Mutations in a minibinder directed at an abasic site processing protein

The binder covered a surface of loops and short helical stretches on the abasic site processing protein from Pseudomonadota, where a tryptophan and a proline lay among lysine, arginine and histidine side chains. All structures and binding effects described here were computed, and none was measured.

Target sequence: MCGRFTITSPPEAMRGLFGYVDQPNFPPRYNIAPTQPVPIVLFEGGRRRFLLVRWGLVPSWAKEMPQSLLINARAETIAEKPSFRGAFRHHRALMPADGFYEWKTVGKGTKQPFLIRRRDGKPFAMAAIWDTWMPSGGSELDSCAVVTTEANETLAPIHHRMPVILDEKDWPRWLDPAATEKELLALLRPAPDDLLEAIPVSTRINRVANDDASLQTPELVAPESEKPARKKAPEPDTRQMGLF

Starting binder, 69 residues: DEYEEYTNVMRRIFGDRADEEDYKVFYEMYEFAKDRGYNWRQFRRLLEYNLGGLLTEEDYEEIRRFYER

Backbone model:
């Protein structure tokens, strides 16, 4: 499940790349998780616009906040699923990212988190859909889901799914209200195998509250075969320094 | 009950093209419309927004007959 990502590029760099007219200011975020506000870029009134929306789609017709989080929409079924079809046809967006995280099972009960990013270090756009929910007793809520597809060869050893990453030349078509369903579906493919790299990172990423640059320092998970690790070493040692 | 009755209408339309979660979503759309007091025109607009291109005019007519009963 594609459920964690990062935006660390400066606001002006993102604005220059994505071409939105808004001038938002935002800090670096190293550990963006579902239900949090996330940036999307949409096309409205002949121009690109920047919005912060909830990550976890709430359909406009929802009676109440959904119990299940709708953070991803599968490209293979997005045009058929009633929860996603309306937004797919009418409310498409780009979700800017500098990277995303995935977890590889590497032993019984052990998962290695990876930061997945472009090899050239540049930001990219994940394909997204969005909607506006207007509950009868509250303020309206804008929300989104990431479009996912099968993993390419780079990601397959880690996880079987990946976000749809749109080539910049395809952004206008994805955002175009006049695009046909066939044209849109043709864009929803795995990224090229040579676009991304996967970097092992600290399990500190597992706690959503951790949000600092050290999360992206390369680190391998300790082998499970070691004796039960006690965080309480008999004497202080450097192994405890990475704990929060 | 009303969930089963509406879902039976939708099963005649979608059959194997929809799974059990999809049928719950179809009922949520119906329930939303009923709770808001939508007439058929308003409910059809909701259906066209969310399911347009997947329903024939015969399908809309079958749903309408249930909605207005």
């Amino acid at each position: 499940m594609c459920g964690r990502f990062t935006i660390t590029s400066p606001p002006e760099a993102m604005r220059g790349l994505f071409g939105y007219v808004d001038q938002p200011n935002f800090p670096p975020r190293y550990n963006i998780a579902p239900t949090q506000p996330v940036p999307i870029v949409l096309f409205e009134g002949g121009r690109r616009r920047f919005l912060l929306v909830r990550w976890g789609l709430v359909p406009s017709w929802a009676k109440e906040m959904p119990q299940s989080l709708l953070i991803n929409a599968r490209a293979e079924t997005i045009a058929e699923k009633p929860s996603f079809r309306g937004a797919f046809r009418h409310h498409r967006a780009l979700m800017p990212a500098d990277g995303f995280y995935e977890w590889k099972t590497v032993g019984k009960g052990t998962k290695q988190p990876f930061l997945i990013r472009r090899r050239d270090g540049k930001p990219f756009a994940m394909a997204a859909i969005w909607d506006t929910w207007m509950p009868s007793g509250g303020s309206e809520l804008d929300s989104c889901a990431v479009v996912t597809t099968e993993a390419n060869e780079t990601l397959a050893p880690i996880h079987h799914r990946m976000p749809v990453i749109l080539d910049e030349k395809d952004w206008p078509r994805w955002l175009d209200p006049a695009a046909t369903e066939k044209e849109l579906l043709a864009l929803l493919r795995p990224a090229p195998d040579d676009l991304l790299e996967a970097i092992p990172v600290s399990t500190r990423i597992n706690r959503v509250a951790n949000d600092d640059a050290s999360l992206q320092t390369p680190e391998l998970v300790a082998p499970e075969s070691e004796k039960p690790a006690r965080k309480k070493a008999p004497e202080p040692d450097t192994r405890q320094m990475g704990l929060f | 009950d009303e969930y089963e009755e509406y879902t039976n209408v939708m099963r005649r339309i979608f059959g194997d093209r929809a799974d059990e979660e999809d049928y719950k979503v179809f009922y949520e759309m119906y329930e939303f419309a009923k709770d808001r007091g939508y007439n058929w025109r308003q409910f059809r607009r909701l259906l066209e927004y969310n399911l347009g291109g997947l329903l024939t005019e015969e399908d809309y007519e079958e749903i309408r007959r249930f909605y207005e009963r």

In the starting model, V25, F26, E28, M29 and F32 of the binder's second helix lay over target W61 and P82, as did L46 and L51 of the third helix. Binder D19 and D22 formed salt bridges with target K81, and binder E31 with target K63. The end of the third helix and the following loop met target R85, G86, R89, H90 and H91. Each round mutated the best design so far, called the reference, and was compared with it.

Round 1 tested F26Y in the second helix. Relative to the starting design, it made the predicted interaction stronger. Both rings rested on target P82, a common pairing of an aromatic face with a proline. Tyrosine added a hydroxyl but no new target contact, so the contacts did not explain the gain. The variant became the reference.

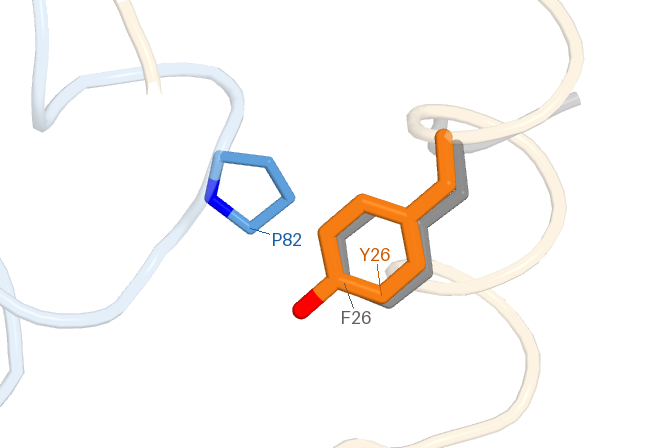
Binder F26Y beside target P82, with the old side chain in gray, the new one in orange and the target in blue. Dashes in these pictures mark polar contacts in a single prediction; only those that persist from model to model count as bonds in the text.

Round 2 gave the binder D19E/V25W, and its engagement with the target was predicted to be enhanced. Loop residue 19 kept its salt bridge to target K81. In the second helix, valine had reached only target W61 and P82, whereas tryptophan also met P59, P66, L70 and S83. The large indole plausibly filled a mostly nonpolar hollow, although this round did not separate the two mutations. Both were carried forward.

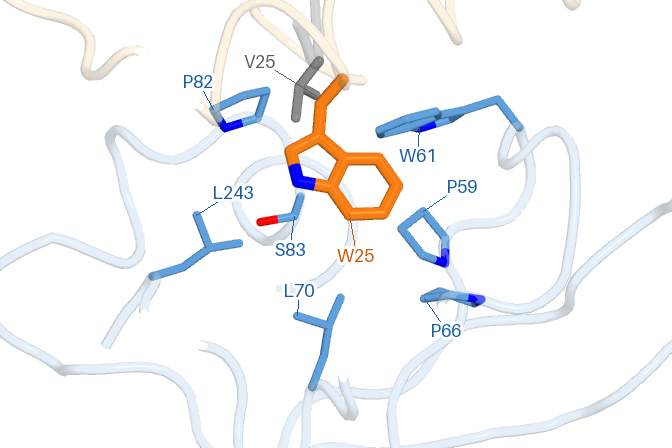
Binder V25W among target P59, W61, P66, L70, P82 and S83.

In round 3, W25A/Y49K/N50D was annotated as strongly reducing predicted affinity. No reliable bound arrangement emerged. The mutations removed the indole at position 25, a third-helix tyrosine that lay against target H90 and hydrogen-bonded to H91, and an asparagine that hydrogen-bonded to target W61. Lost packing or the new charges could have been responsible, and the reference was retained.

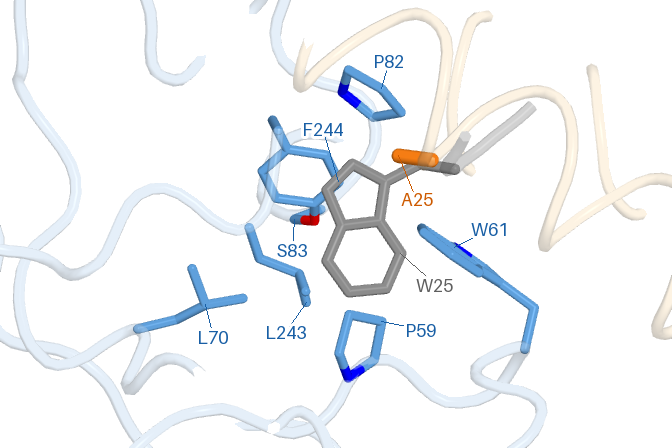
Binder W25A with nearby target residues, including P59, W61, L70, P82 and S83.

Round 4 introduced M29H/E48R/L51V, which was flagged for a large predicted loss of affinity. The variant could not be placed on the target with confidence and was dropped. In the reference, binder M29 touched target W61 and P82, binder L51 touched P82, and binder E48 made a backbone hydrogen bond to target R89. A more polar residue at 29, a shorter one at 51 and a positive charge near R89 were all possible causes.

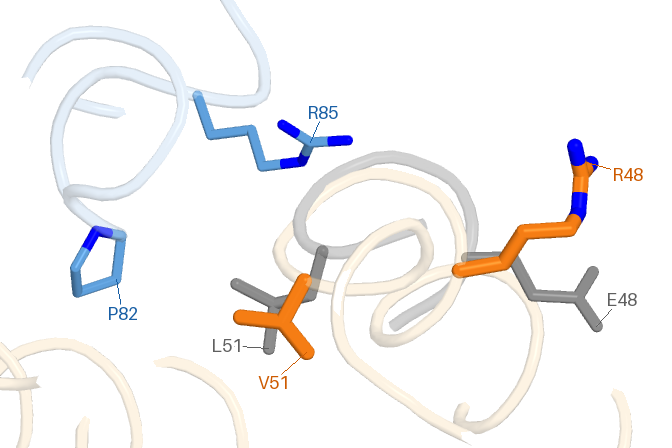
Binder E48R/L51V overlaid on the reference pose, near target P82 and R85.

For L46Y in round 5, the computed binding verdict was highly unfavorable. Although L46 had touched target W61 at the start, this third-helix residue had no consistent target contact in the reference. The tyrosine variant gave no dependable complex, so contacts offered little explanation. Its ring or its polar hydroxyl may have been hard to accommodate. Leucine stayed.

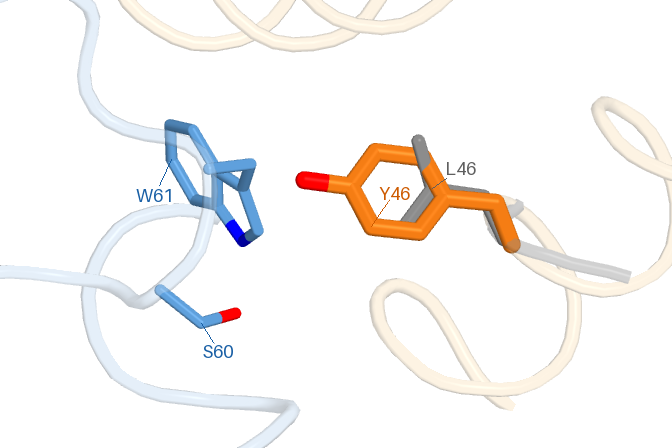
Binder L46Y overlaid on the reference pose, near target S60 and W61.

Introducing L54F in round 6 sharply lowered the predicted affinity. The leucine, in the loop after the third helix, had leaned against target R85, and with phenylalanine the binding mode became uncertain. Because both side chains are nonpolar, the result suggested a restriction on size or shape. The mutation was discarded.

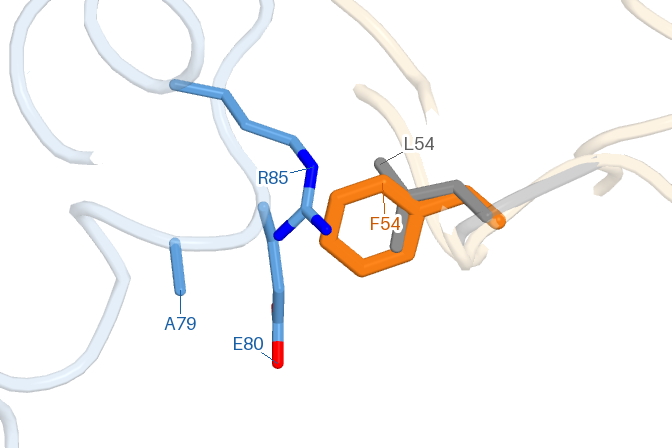
Binder L54F overlaid on the reference pose, near target A79, E80 and R85.

Round 7 combined E19D/Y26F/E28V, which made the modelled interaction weaker than that of the reference. Binder D19 still paired with target K81, and binder F26 still covered target P82. Valine at 28 touched target W61 and A62 but could not reproduce the glutamate's hydrogen bond to the backbone of target K63. Elsewhere, binder M29 left P82, while binder L46 and N50 gained packing against W61. Undoing the substitution from round 1 probably contributed, though its share was unresolved. None of the mutations was kept.

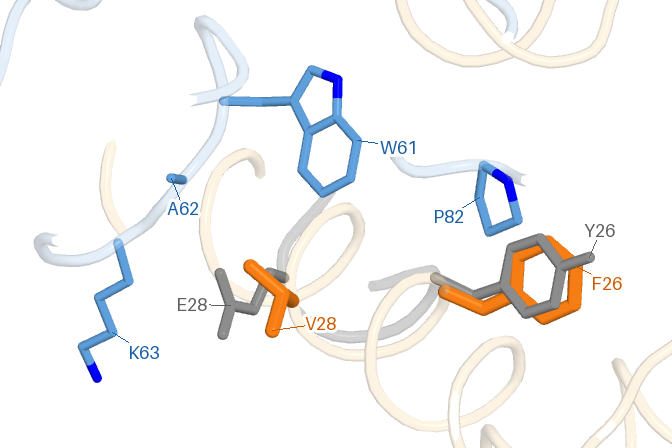
Binder Y26F/E28V with target W61, A62, K63 and P82.

When the binder took on R36M in round 8, its engagement was predicted to be severely impaired. The second-helix arginine had donated a hydrogen bond to the backbone of target M134, which a methionine side chain cannot do. Losing that bond or the charge may have mattered, but there was no trustworthy complex in which to check. Arginine was retained.

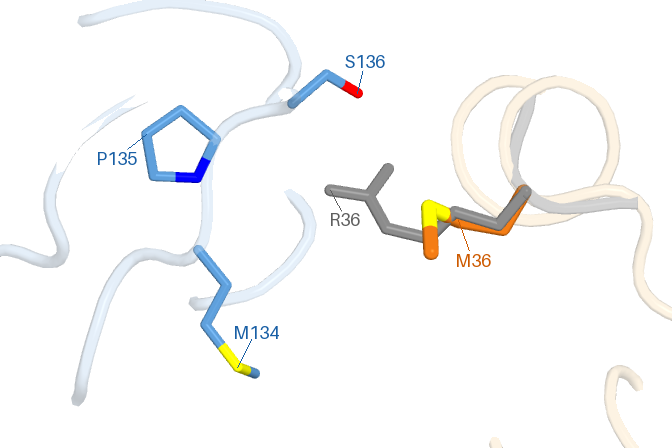
Binder R36M overlaid on the reference pose, near target M134, P135 and S136.

Round 9 tested T7V/E19D/W25V, and the computed annotation was affinity-reducing. Position 7, in the first helix, had no stable target contact before or after, and position 19 kept its bridge to target K81. Valine at 25 covered only target W61 and P82, and binder E28 lost its bond to the backbone of target K63. The smaller footprint at 25 was the likeliest cause, though it was not isolated. The reference stood.

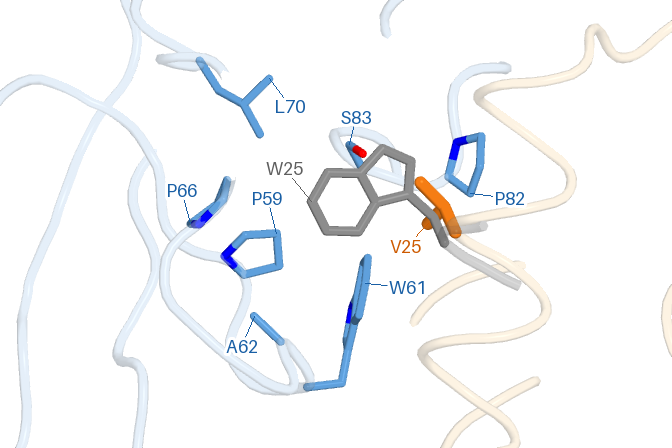
Binder W25V among target P59, W61, A62, P66, L70, P82 and S83.

In round 10, Y26V/E28I was flagged for a steep fall in expected affinity. The contacts of binder Y26 with target P82, and of binder E28 with target W61 and K63, could not be followed because the variant had no well-defined placement. Both new residues branch at the beta carbon, which tends to disfavor helices, so strain in the second helix may have compounded the loss of the ring. The pair was set aside.

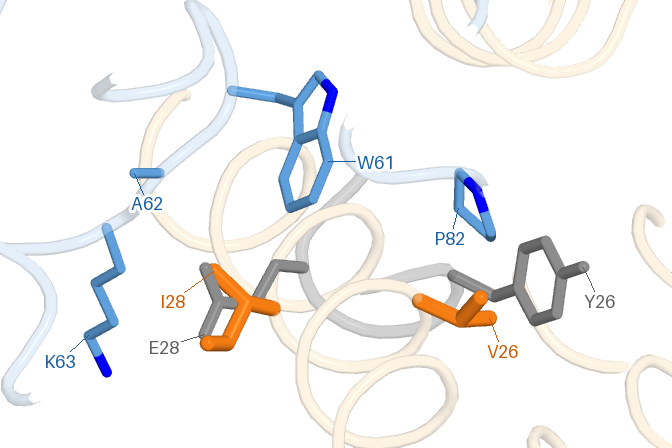
Binder Y26V/E28I with target W61, A62, K63 and P82.

For R17K/E28A/L46F in round 11, the predicted verdict on binding was favorable. Loop residue 17 had no persistent target contact in either form. Alanine at 28 still touched target W61 but gave up the bond to the K63 backbone. Binder F46 now packed against W61, and binder N50 gained a backbone-to-backbone hydrogen bond with target G86. Aromatic packing and alanine's preference for helices could each have helped. The contrast with L46Y pointed to the hydroxyl as the earlier problem, although the accompanying mutations differed. All three mutations entered the reference.

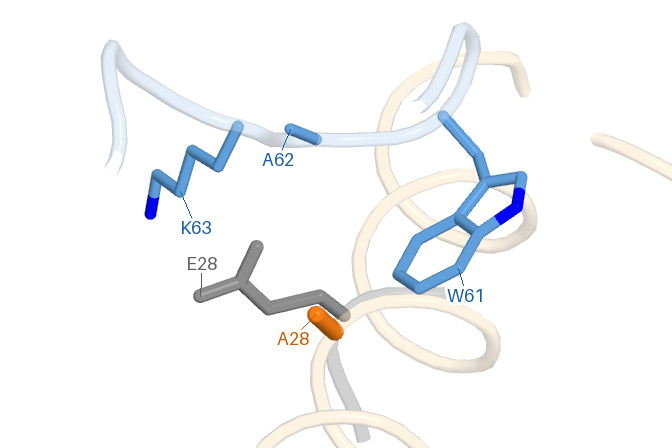
Binder E28A beside target W61, A62 and K63.

Introducing L51N in round 12 lowered the computed affinity. Leucine had packed against target P82, whereas asparagine only grazed target R85 and R89. The hydrogen bonds from binder Y49 to target H91 and from binder N50 to target G86 also disappeared. A nonpolar side chain here appeared to help seat the end of the third helix, and leucine was kept.

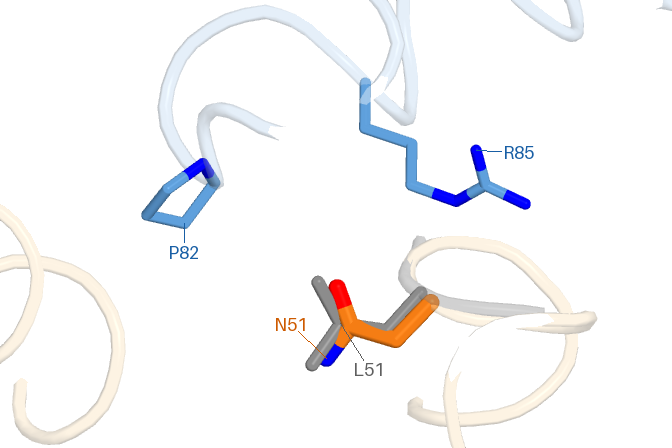
Binder L51N with target P82 and R85.

Round 13 applied Y26M/M29W/G52K, which made the predicted interaction much weaker than that of the reference. No convincing complex was obtained. Binder Y26 and M29 had shared target P82, M29 had also touched target W61, and the backbone of binder G52 had bonded to target R85. Loss of the ring at 26, crowding at 29 or reduced loop flexibility at 52 might have accounted for the result. The variant was not adopted.

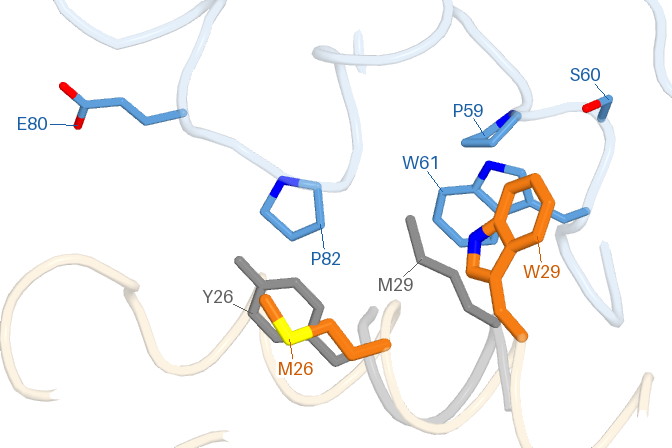
Binder Y26M/M29W overlaid on the reference pose, near target P59, S60, W61, E80 and P82.

With Y26F/F46W/L51E in round 14, engagement was expected to be greatly impaired. The binder's position on the target was left unresolved. The mutations enlarged the ring against target W61 and put a charge where leucine had met target P82. Rounds 1 and 12 gave reason to suspect the changes at 26 and 51, so tryptophan at 46 could not be judged separately. The reference was unchanged.

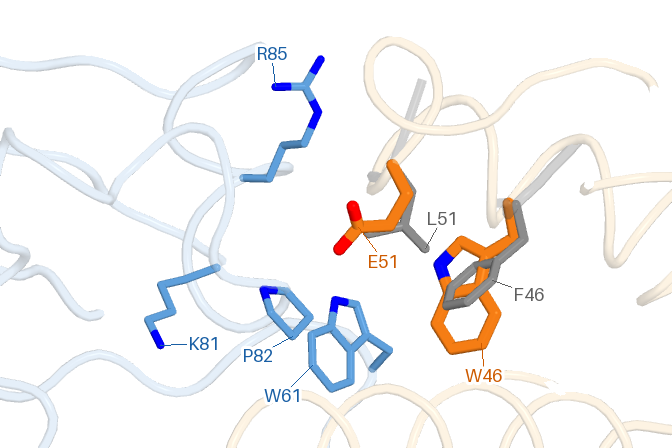
Binder F46W/L51E overlaid on the reference pose, near target W61, K81, P82 and R85.

In round 15, G53Q was annotated as reducing predicted affinity. This loop position only brushed target R85 with either residue, but contacts shifted elsewhere. Binder M29 and L51 both left target P82, and binder Y49 lost its bond to target H91, while L51 gained a backbone hydrogen bond to R85. Glycine, which was retained, may have allowed a turn that glutamine adopted less easily.

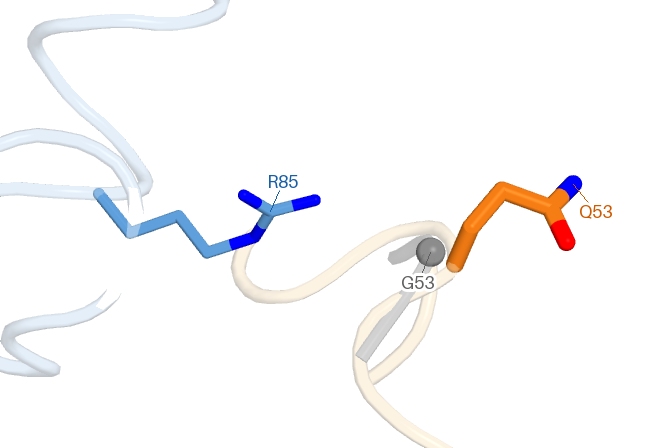
Binder G53Q beside target R85.

Round 16 tested W25I, which was flagged for a loss of modelled affinity. Like valine, isoleucine reached target W61 and P82 but missed P59, P66, L70 and S83. Binder N50 also lost its hydrogen bond to W61. This single mutation supported the inference that the site favored the breadth of the indole over a smaller nonpolar group. Tryptophan stayed.

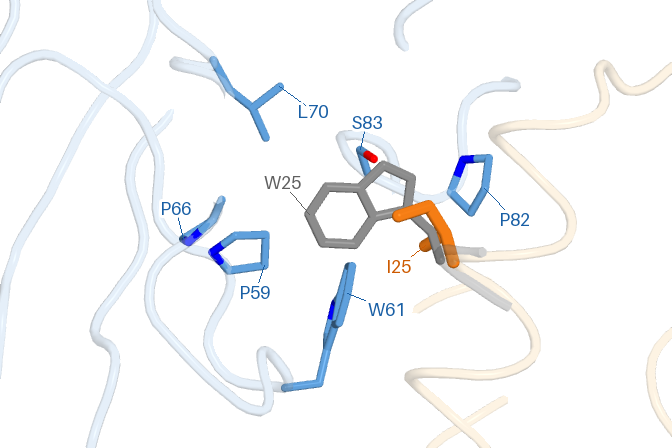
Binder W25I among target P59, W61, P66, L70, P82 and S83.

For Y26I in round 17, the computed verdict was unfavorable. Isoleucine still contacted target P82, but the neighboring binder W25 no longer did. Tyrosine may have helped position the helix over the proline, though its advantage over phenylalanine showed that an aromatic ring was not the whole explanation. The mutation was not kept.

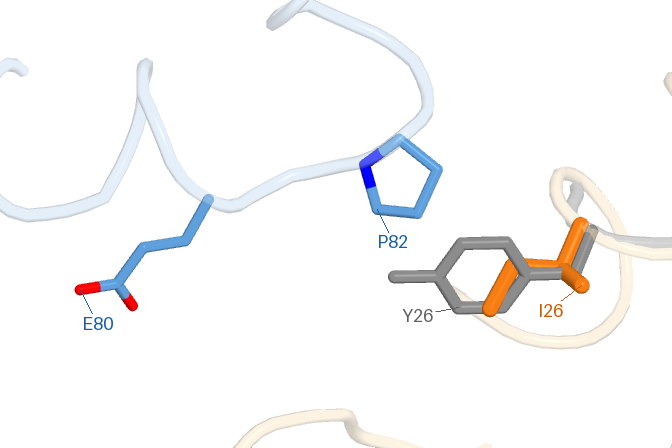
Binder Y26I with target E80 and P82.

The best design overall came from round 11 and carried R17K/D19E/V25W/F26Y/E28A/L46F. It was predicted to bind far better than the starting design, and its interface was modelled with confidence.

Final binder: DEYEEYTNVMRRIFGDKAEEEDYKWYYAMYEFAKDRGYNWRQFRRFLEYNLGGLLTEEDYEEIRRFYER

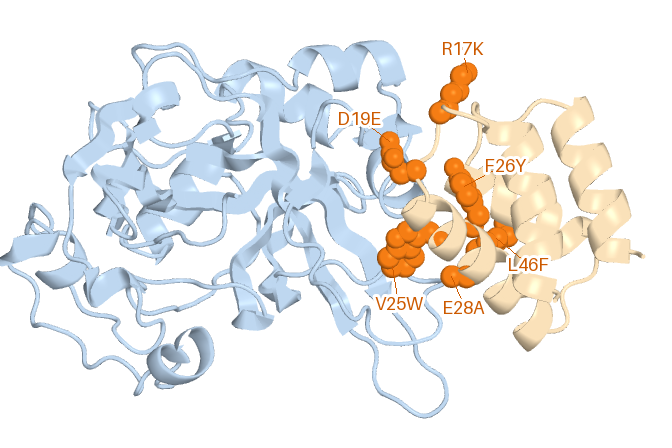
The final complex, with the target in pale blue, the binder in pale orange and side chains that differ from the start as orange spheres.

Taken together, the predictions favored close, largely nonpolar packing around target W61 and P82. Single mutations supported tryptophan at binder position 25, tyrosine at 26 and leucine at 51. Binder A28, M29, F32 and F46 completed this patch, although their separate contributions were not established. Around it, the acidic binder residues D22 and E31 paired with target K81 and K63, and the side chains of binder Y49 and N50 hydrogen-bonded to target H91 and W61. The binder backbone between positions 48 and 52 bonded to target R85, G86, R89 and H90.

The predictions also favored keeping glycine at binder position 53, leucine at 54 and arginine at 36, even though neither G53 nor R36 was a firm contact in the final model. They argued against smaller aliphatic residues at 25 or 26, a polar residue at 51, tyrosine at 46 and added bulk in the loop after the third helix.